The target, the bacterial sulfurtransferase complex subunit TusB, had this sequence: MAMLHIVNKSPFERVAFESCLNHASAGDSILMIEDAAVGAVKNTRFSESIEAALKDKSVYVLSGDLAARGLSEDRIITGVTAVDYAGFVDLTVDNDTTQSWL

The starting design, a minibinder of 73 residues, had this one: SLLERRVRLAIKLKRKAPEVLTIILSQIRKFLWREYGENGESEEEVIEEYERMKEEVKEYFETRIEEKVMEAL

A model of the two together, with the target as the first chain:
């Protein structure tokens, strides 16, 4: 039973993203939207948490939110997948449950 | 039964879809007003493009839900 976790808060300003990572189980998917997209950037104090999650979870970021913040995909942690609206729909349909950390 | 499982899956997916669609449509509105408003497009043109993209996303969602229900067969 795989869960899709949706996070919209920056990990640098709020604890919700950290709470999401602590609750997520192996095989779950995590989608960063809105301000949470800054958590996908390489070489920050948060990037090790994402890299650890990638060992047994799937991590995604909404490409429109990267573009809105001027973040090119080459600045994104290796292993994090940028998805568009169709990819967001696919994640919703392909996971059994959805949990929002909004 | 298989029929009961399909019905439960369809209900579950239809319950999730409105929340996700709301998030996506909010993003589309923000994108369109920023891009077209800055380029001097009319309000009517922005509304028309929004409605077109909204229908496209809704149709994709419906297609993917149907595919997932069929896969449970």
């Amino acid at each position: 039973m795989a869960m899709l976790h949706i996070v919209n808060k920056s990990p640098f300003e709020r604890v919700a993203f950290e709470s999401c990572l602590n609750h997520a189980s192996a095989g779950d998917s995590i989608l960063m939207i809105e301000d949470a997209a800054v958590g996908a950037v390489k070489n920050t104090r948060f990037s090790e948490s994402i890299e650890a999650a990638l060992k047994d979870k799937s991590v995604y970021v909404l490409s429109g939110d990267l573009a809105a913040r001027g973040l090119s995909e080459d600045r994104i942690i290796t292993g994090v997948t940028a998805v568009d609206y169709a990819g967001f729909v696919d994640l919703t349909v392909d996971n059994d449950t959805t949990q929002s950390w909004l | 039964s298989l029929l009961e499982r399909r019905v439960r899956l369809a209900i579950k997916l239809k319950r999730k879809a409105p929340e996700v669609l709301t998030i996506i449509l909010s993003q589309i509105r923000k994108f369109l007003w920023r891009e077209y408003g800055e380029n001097g497009e009319s309000e009517e043109e922005v509304i028309e493009e929004y409605e077109r993209m909204k229908e496209e996303v809704k149709e994709y969602f419906e297609t993917r839900i149907e595919e997932k229900v069929m896969e449970a067969l």

The site centered on a target helix that presented Y85, F88, V89, T92 and V93, a largely nonpolar surface bordered by the acidic D90, D94 and D96. Target E34 and D65 formed another acidic area. From the binder's first helix, V20, I23, I24 and I28 covered the region around Y85 and F88, while L13 met V93. From its second helix, Y60, F61, R64 and K68 lay along the stretch from A86 to D94. All structures and outcomes described here were computed predictions, and binding was never measured. Each step made one or more swaps in the reference, the best design up to that point.

The first step was K12R, which was predicted to stabilize the complex. Like the lysine, the arginine rested against target D96 and hydrogen-bonded to its backbone, so the contacts did not explain the gain. The variant became the reference.

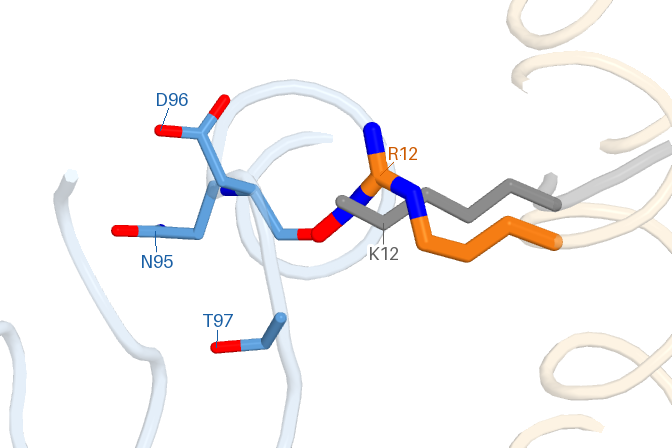
K12R beside target N95, D96 and T97, with the old side chain in gray, the new one in orange and target residues in blue. Dashes in these pictures mark polar contacts in a single prediction; the discussion ignores those that don't recur across predictions.

Together, L13K, E19A and R64A were predicted to destabilize the complex greatly. The variant could not be placed reliably on the target and was dropped. In the reference, binder L13 and R64 both touched target V93, and R64 formed salt bridges with D90 and D94, whereas binder E19 had no lasting partner. Putting a charge beside a valine and removing the bridges were both plausible causes.

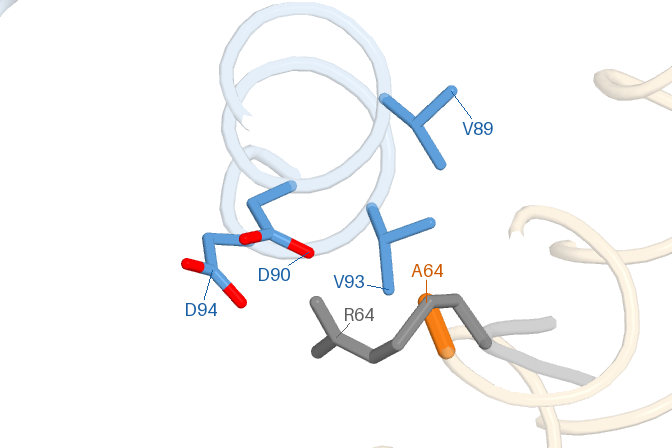
R64A with target V89, D90, V93 and D94.

For S26K with Q27D, the prediction was a more stable complex, and both swaps were kept. Binder K26 formed a salt bridge with target E34, where serine had made no consistent contact. Position 27 exchanged packing against target L62 for packing and a hydrogen bond with Y85, although the aspartate came close to the similarly charged D65. The new interactions apparently outweighed that repulsion.

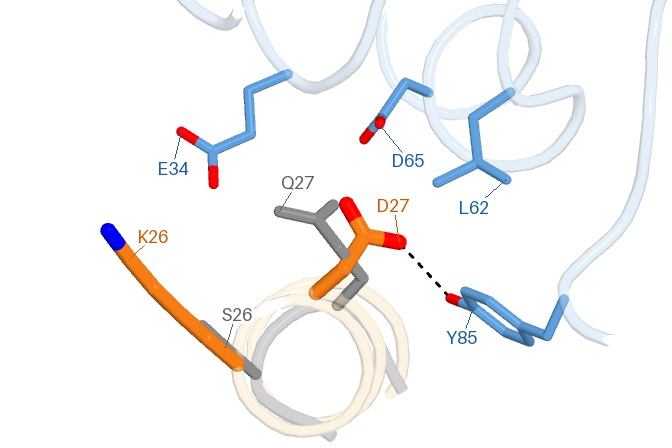
Q27D and S26K among target E34, L62, D65 and Y85.

The next step combined L13M, R64N and I65G and was predicted to be strongly destabilizing. No dependable binding arrangement emerged, so the reference stood. Binder L13 and I65 had only grazed the target, but R64 had formed salt bridges with target D90 and D94, which a neutral asparagine could not do. Glycine may also have made the second helix too flexible.

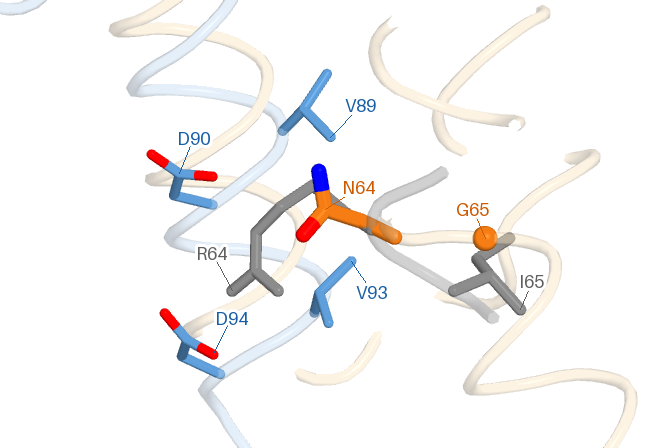
R64N and I65G, overlaid on the reference pose, near target V89, D90, V93 and D94.

I28L, K30E and Y60Q were predicted to destabilize the complex and were not retained. Binder L28 still lay against target Y85, but E30 brought a negative charge near target E34. Binder Q60 kept the tyrosine's contacts with A86 and V89 while losing those with D90. Repulsion and the lost hydrogen bond to D90 probably contributed.

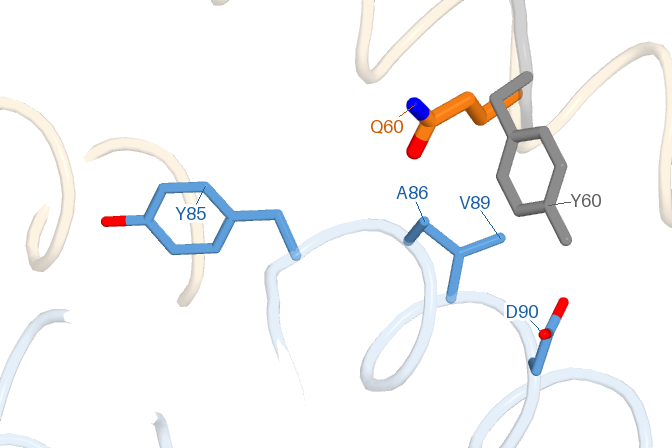
Y60Q facing target Y85, A86, V89 and D90.

Pairing M53L with K68D was predicted to destabilize the complex severely, leaving the binder's placement unresolved, and neither swap was kept. Binder M53 had touched target Y85, while K68 had lain against target V93 and formed a salt bridge with D94. Reversing that charge probably turned attraction into repulsion.

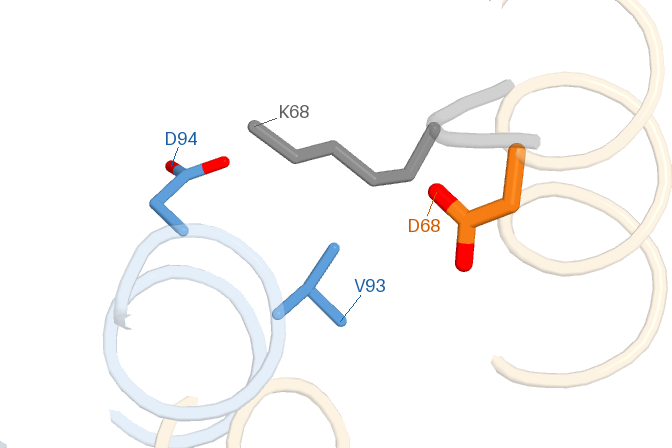
K68D, laid onto the reference pose, beside target V93 and D94.

Swapping in I11R, K30L and R34W was predicted to stabilize the complex, giving a new reference. Binder L30 settled against target E34, which the lysine had only brushed, and binder W34 took over the arginine's contact with target A68. Binder R11, like the isoleucine, had no regular partner. Better nonpolar packing was a reasonable explanation, even though binder D27 now approached the negative charge of E34 as well.

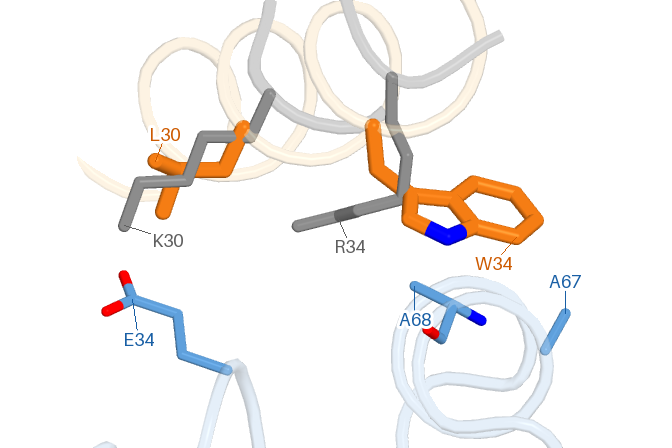
R34W and K30L alongside target E34, A67 and A68.

K16H, D27Y and L30H brought a large predicted destabilization and were discarded. Binder Y27 removed the crowding of negative charges and fitted against target L62, G64 and Y85. However, binder H16 lost the lysine's hydrogen bonds to the target backbone at T92 and N95 without forming new ones, H30 left target E34, and binder W34 left target A68. These losses may have outweighed the gains.

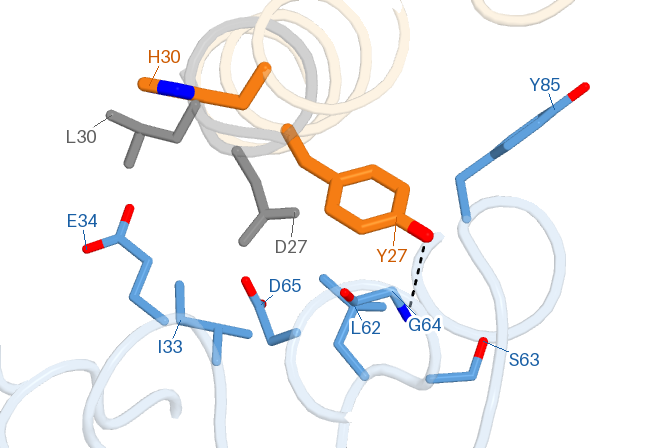
D27Y and L30H with target E34, L62, G64, D65 and Y85.

With Y60G, F61H and R64L, the complex was predicted to be far less stable. The binder's position became uncertain, and the reference was unchanged. The original residues had together covered target V89, T92 and V93 and bonded to the neighboring aspartates. The swaps probably damaged both nonpolar packing and charge pairing.

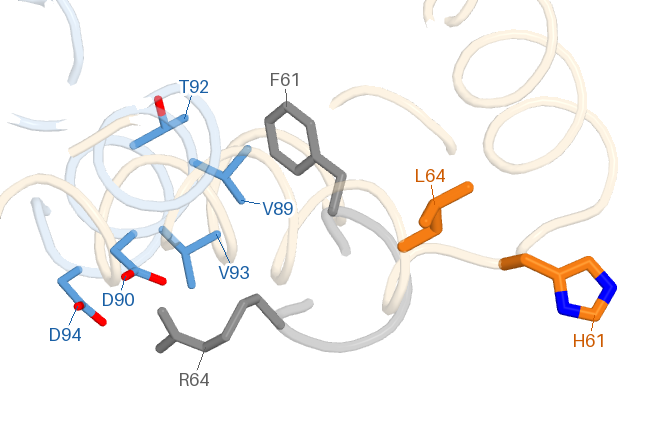
R64L and F61H, superimposed on the reference pose, with target V89, D90, T92, V93 and D94.

A step comprising K16Q, Y60R and L73Q was predicted to stabilize the complex, and all three were carried forward. Binder R60 preserved packing against target A86 and V89, hydrogen-bonded to the A86 backbone and formed a salt bridge with D90. Arginine's long stem and charged tip seemed well matched to this boundary between nonpolar and acidic surface, although the swap was not tested alone. Binder Q16 traded the lysine's backbone bonds for a hydrogen bond to target T98, while Q73 stayed out of the interface.

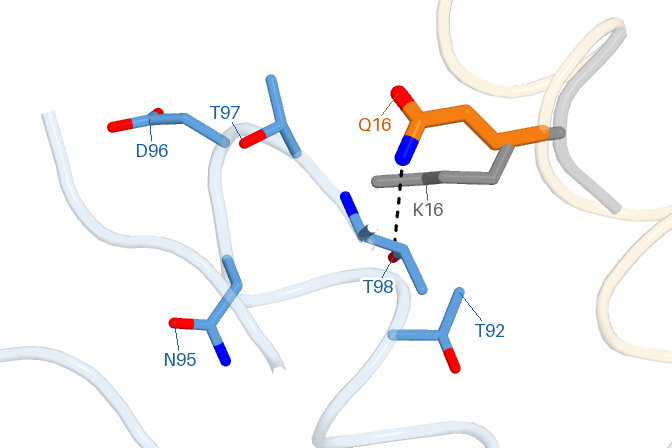
K16Q near target T92, N95, D96, T97 and T98.

On its own, R8A was predicted to leave stability essentially unchanged, and the reference stayed. Neither arginine nor alanine at this position in the first helix engaged the target consistently.

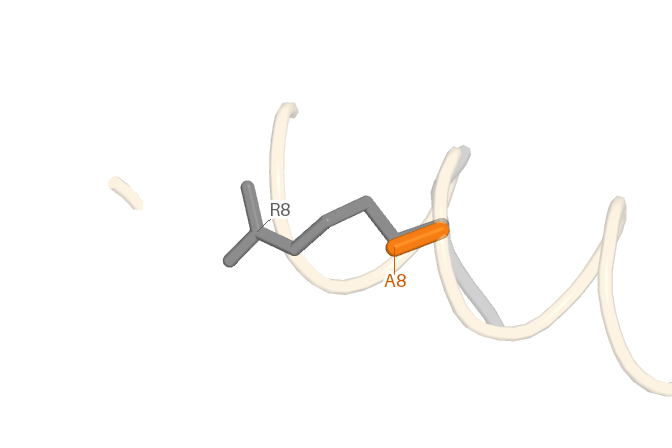
R8A, with no target residue near enough to be shown.

K58A with T63K was also roughly neutral in the prediction and was not adopted. Both positions in the second helix lacked a regular target partner before and after, which probably made moving the charge unimportant.

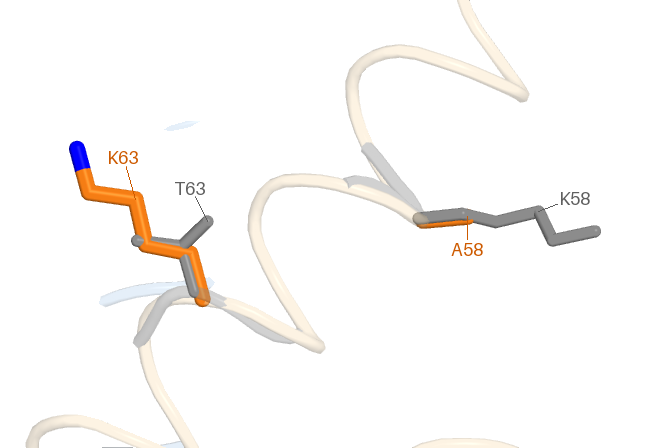
K58A and T63K, with no target residue close by.

The single swap D27P was predicted to destabilize the complex sharply and was rejected. Proline touched target E34 and L62 but gave up the hydrogen bond and packing with Y85. Binder I23, L30 and F61 also lost contacts with target F88, E34 and T92, respectively. Lacking a backbone amide hydrogen, proline may have distorted the first helix in the middle of the interface.

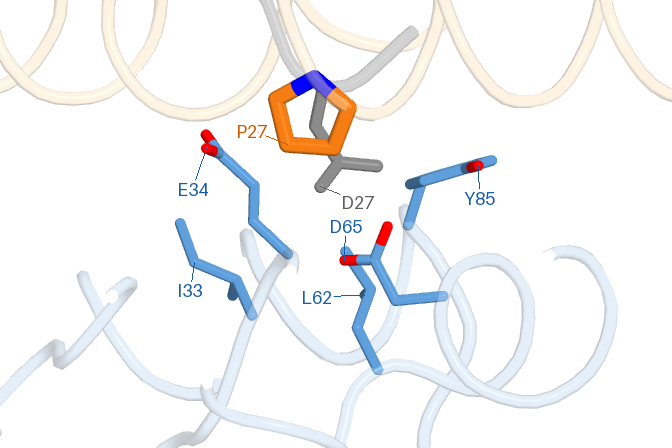
D27P among target I33, E34, L62, D65 and Y85.

T22P made little difference to predicted stability, so the reference remained. Neither residue had a lasting target contact, though binder Q16 gained contacts with target T92 and K68 a salt bridge with D94. The cost of proline in this helix apparently depended on its position.

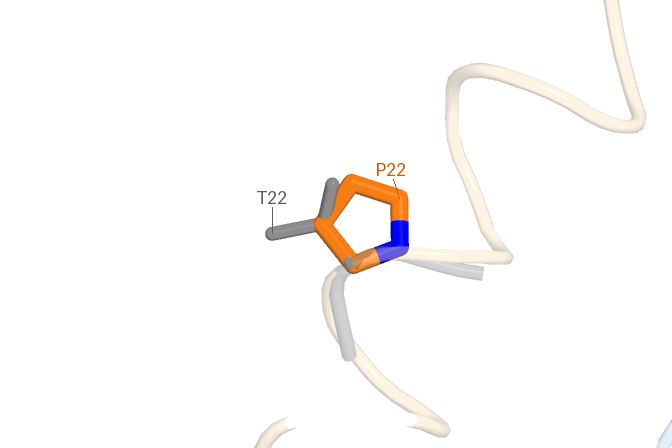
T22P, with no target residue close enough to draw.

I23M and F61E together were predicted to destabilize the complex greatly, and the variant, lacking a reliable placement, was set aside. Binder I23 had nestled against target I6, F88 and L102, and binder F61 against V89, T92 and V93. Burying a glutamate on that surface was probably costly, and methionine may have fitted less well than isoleucine.

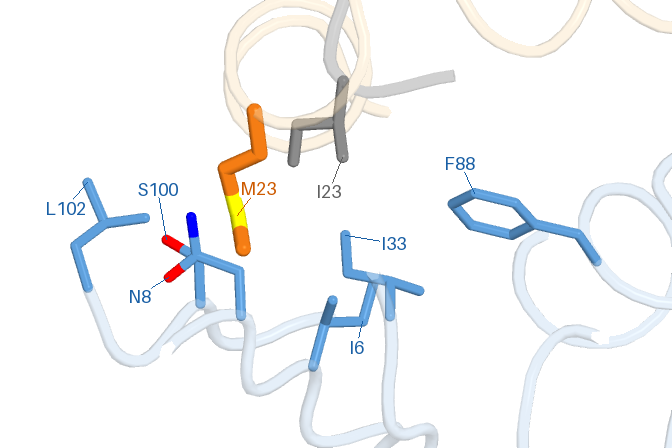
I23M with target I6, N8, I33, F88, S100 and L102.

For I23E, I28K and K68Y, the predicted destabilization was again large, no trustworthy arrangement was found, and the reference held. Binder I23 and I28 had covered target F88 and Y85, where charged side chains were likely to be poorly accommodated. Tyrosine also replaced a lysine that had rested on target V93.

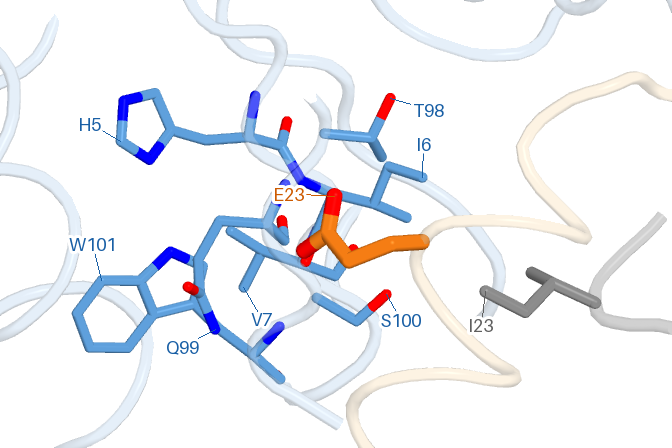
I23E, overlaid on the reference pose, near target I6, T98, S100 and W101.

P18A with I47M was predicted to stabilize the complex and became the reference. Neither position contacted the target consistently, before or after. Elsewhere, binder Q16 and I28 gained hydrogen bonds with target T92 and Y85, and K68 formed a salt bridge with D94. Alanine may have made the first helix more regular, but direct contacts did not explain the gain.

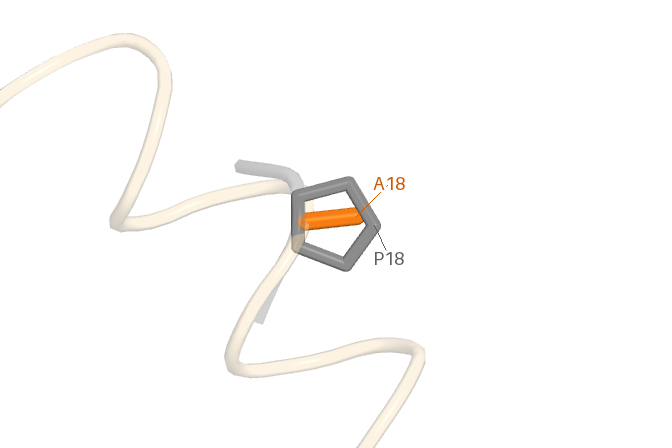
P18A, with no target residue near enough to appear.

Q16H, I28H and F31Q were predicted to destabilize the complex and were not kept. Binder H28 preserved the contacts with target Y85, and Q31 still touched target G64 while adding a hydrogen bond to D65. However, H16 lost the bond to the target's T92 backbone, and binder I23, L30 and W34 each lost packing, which together may have tipped the balance.

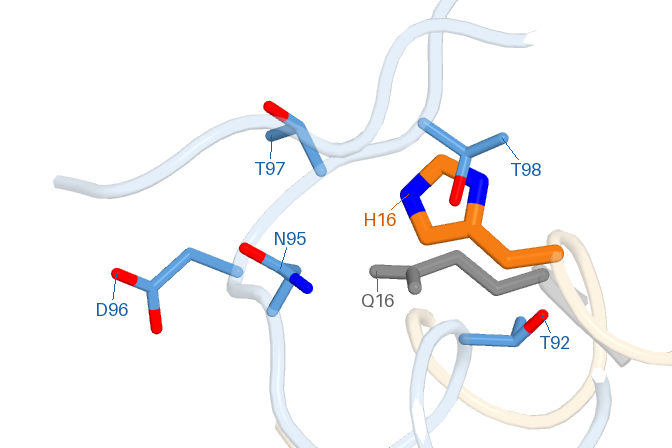
Q16H beside target T92, N95, D96, T97 and T98.

The best design carried I11R, K12R, K16Q, P18A, S26K, Q27D, K30L, R34W, I47M, Y60R and L73Q. Its interface was modelled with confidence, and its complex was predicted to be far more stable than the starting one. Its sequence was: SLLERRVRLARRLKRQAAEVLTIILKDIRLFLWWEYGENGESEEEVMEEYERMKEEVKERFETRIEEKVMEAQ

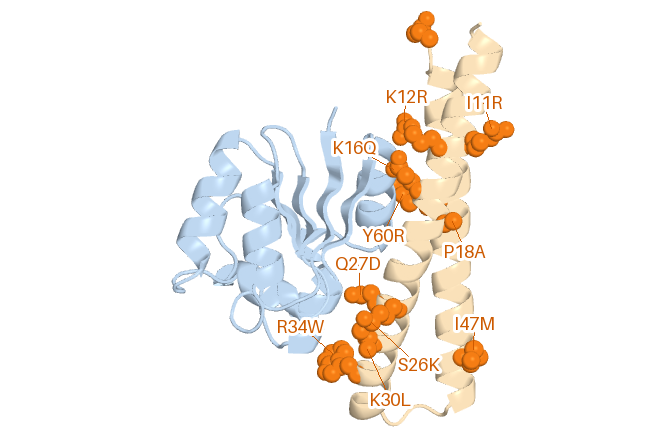
The final complex, with the target in pale blue, the binder in pale orange and side chains that differ from the start as orange spheres.

The predictions favored a nonpolar core, with binder L13, V20, I23, I24, I28 and F61 covering the target surface from Y85 to V93. Around it they favored long, positive side chains: R12 beside target D96, K26 at target E34, and R60, R64 and K68 along target D90 and D94. The preferred designs also had hydrogen-bonding side chains at binder positions 16 and 27, ending with glutamine and aspartate, and nonpolar ones at 30 and 34. The predictions disfavored variants that put charges in the core, removed R64, placed acids at 30 or 68, or had histidine at 16 or proline at 27. Since most swaps came in groups, most of these preferences remained inferences.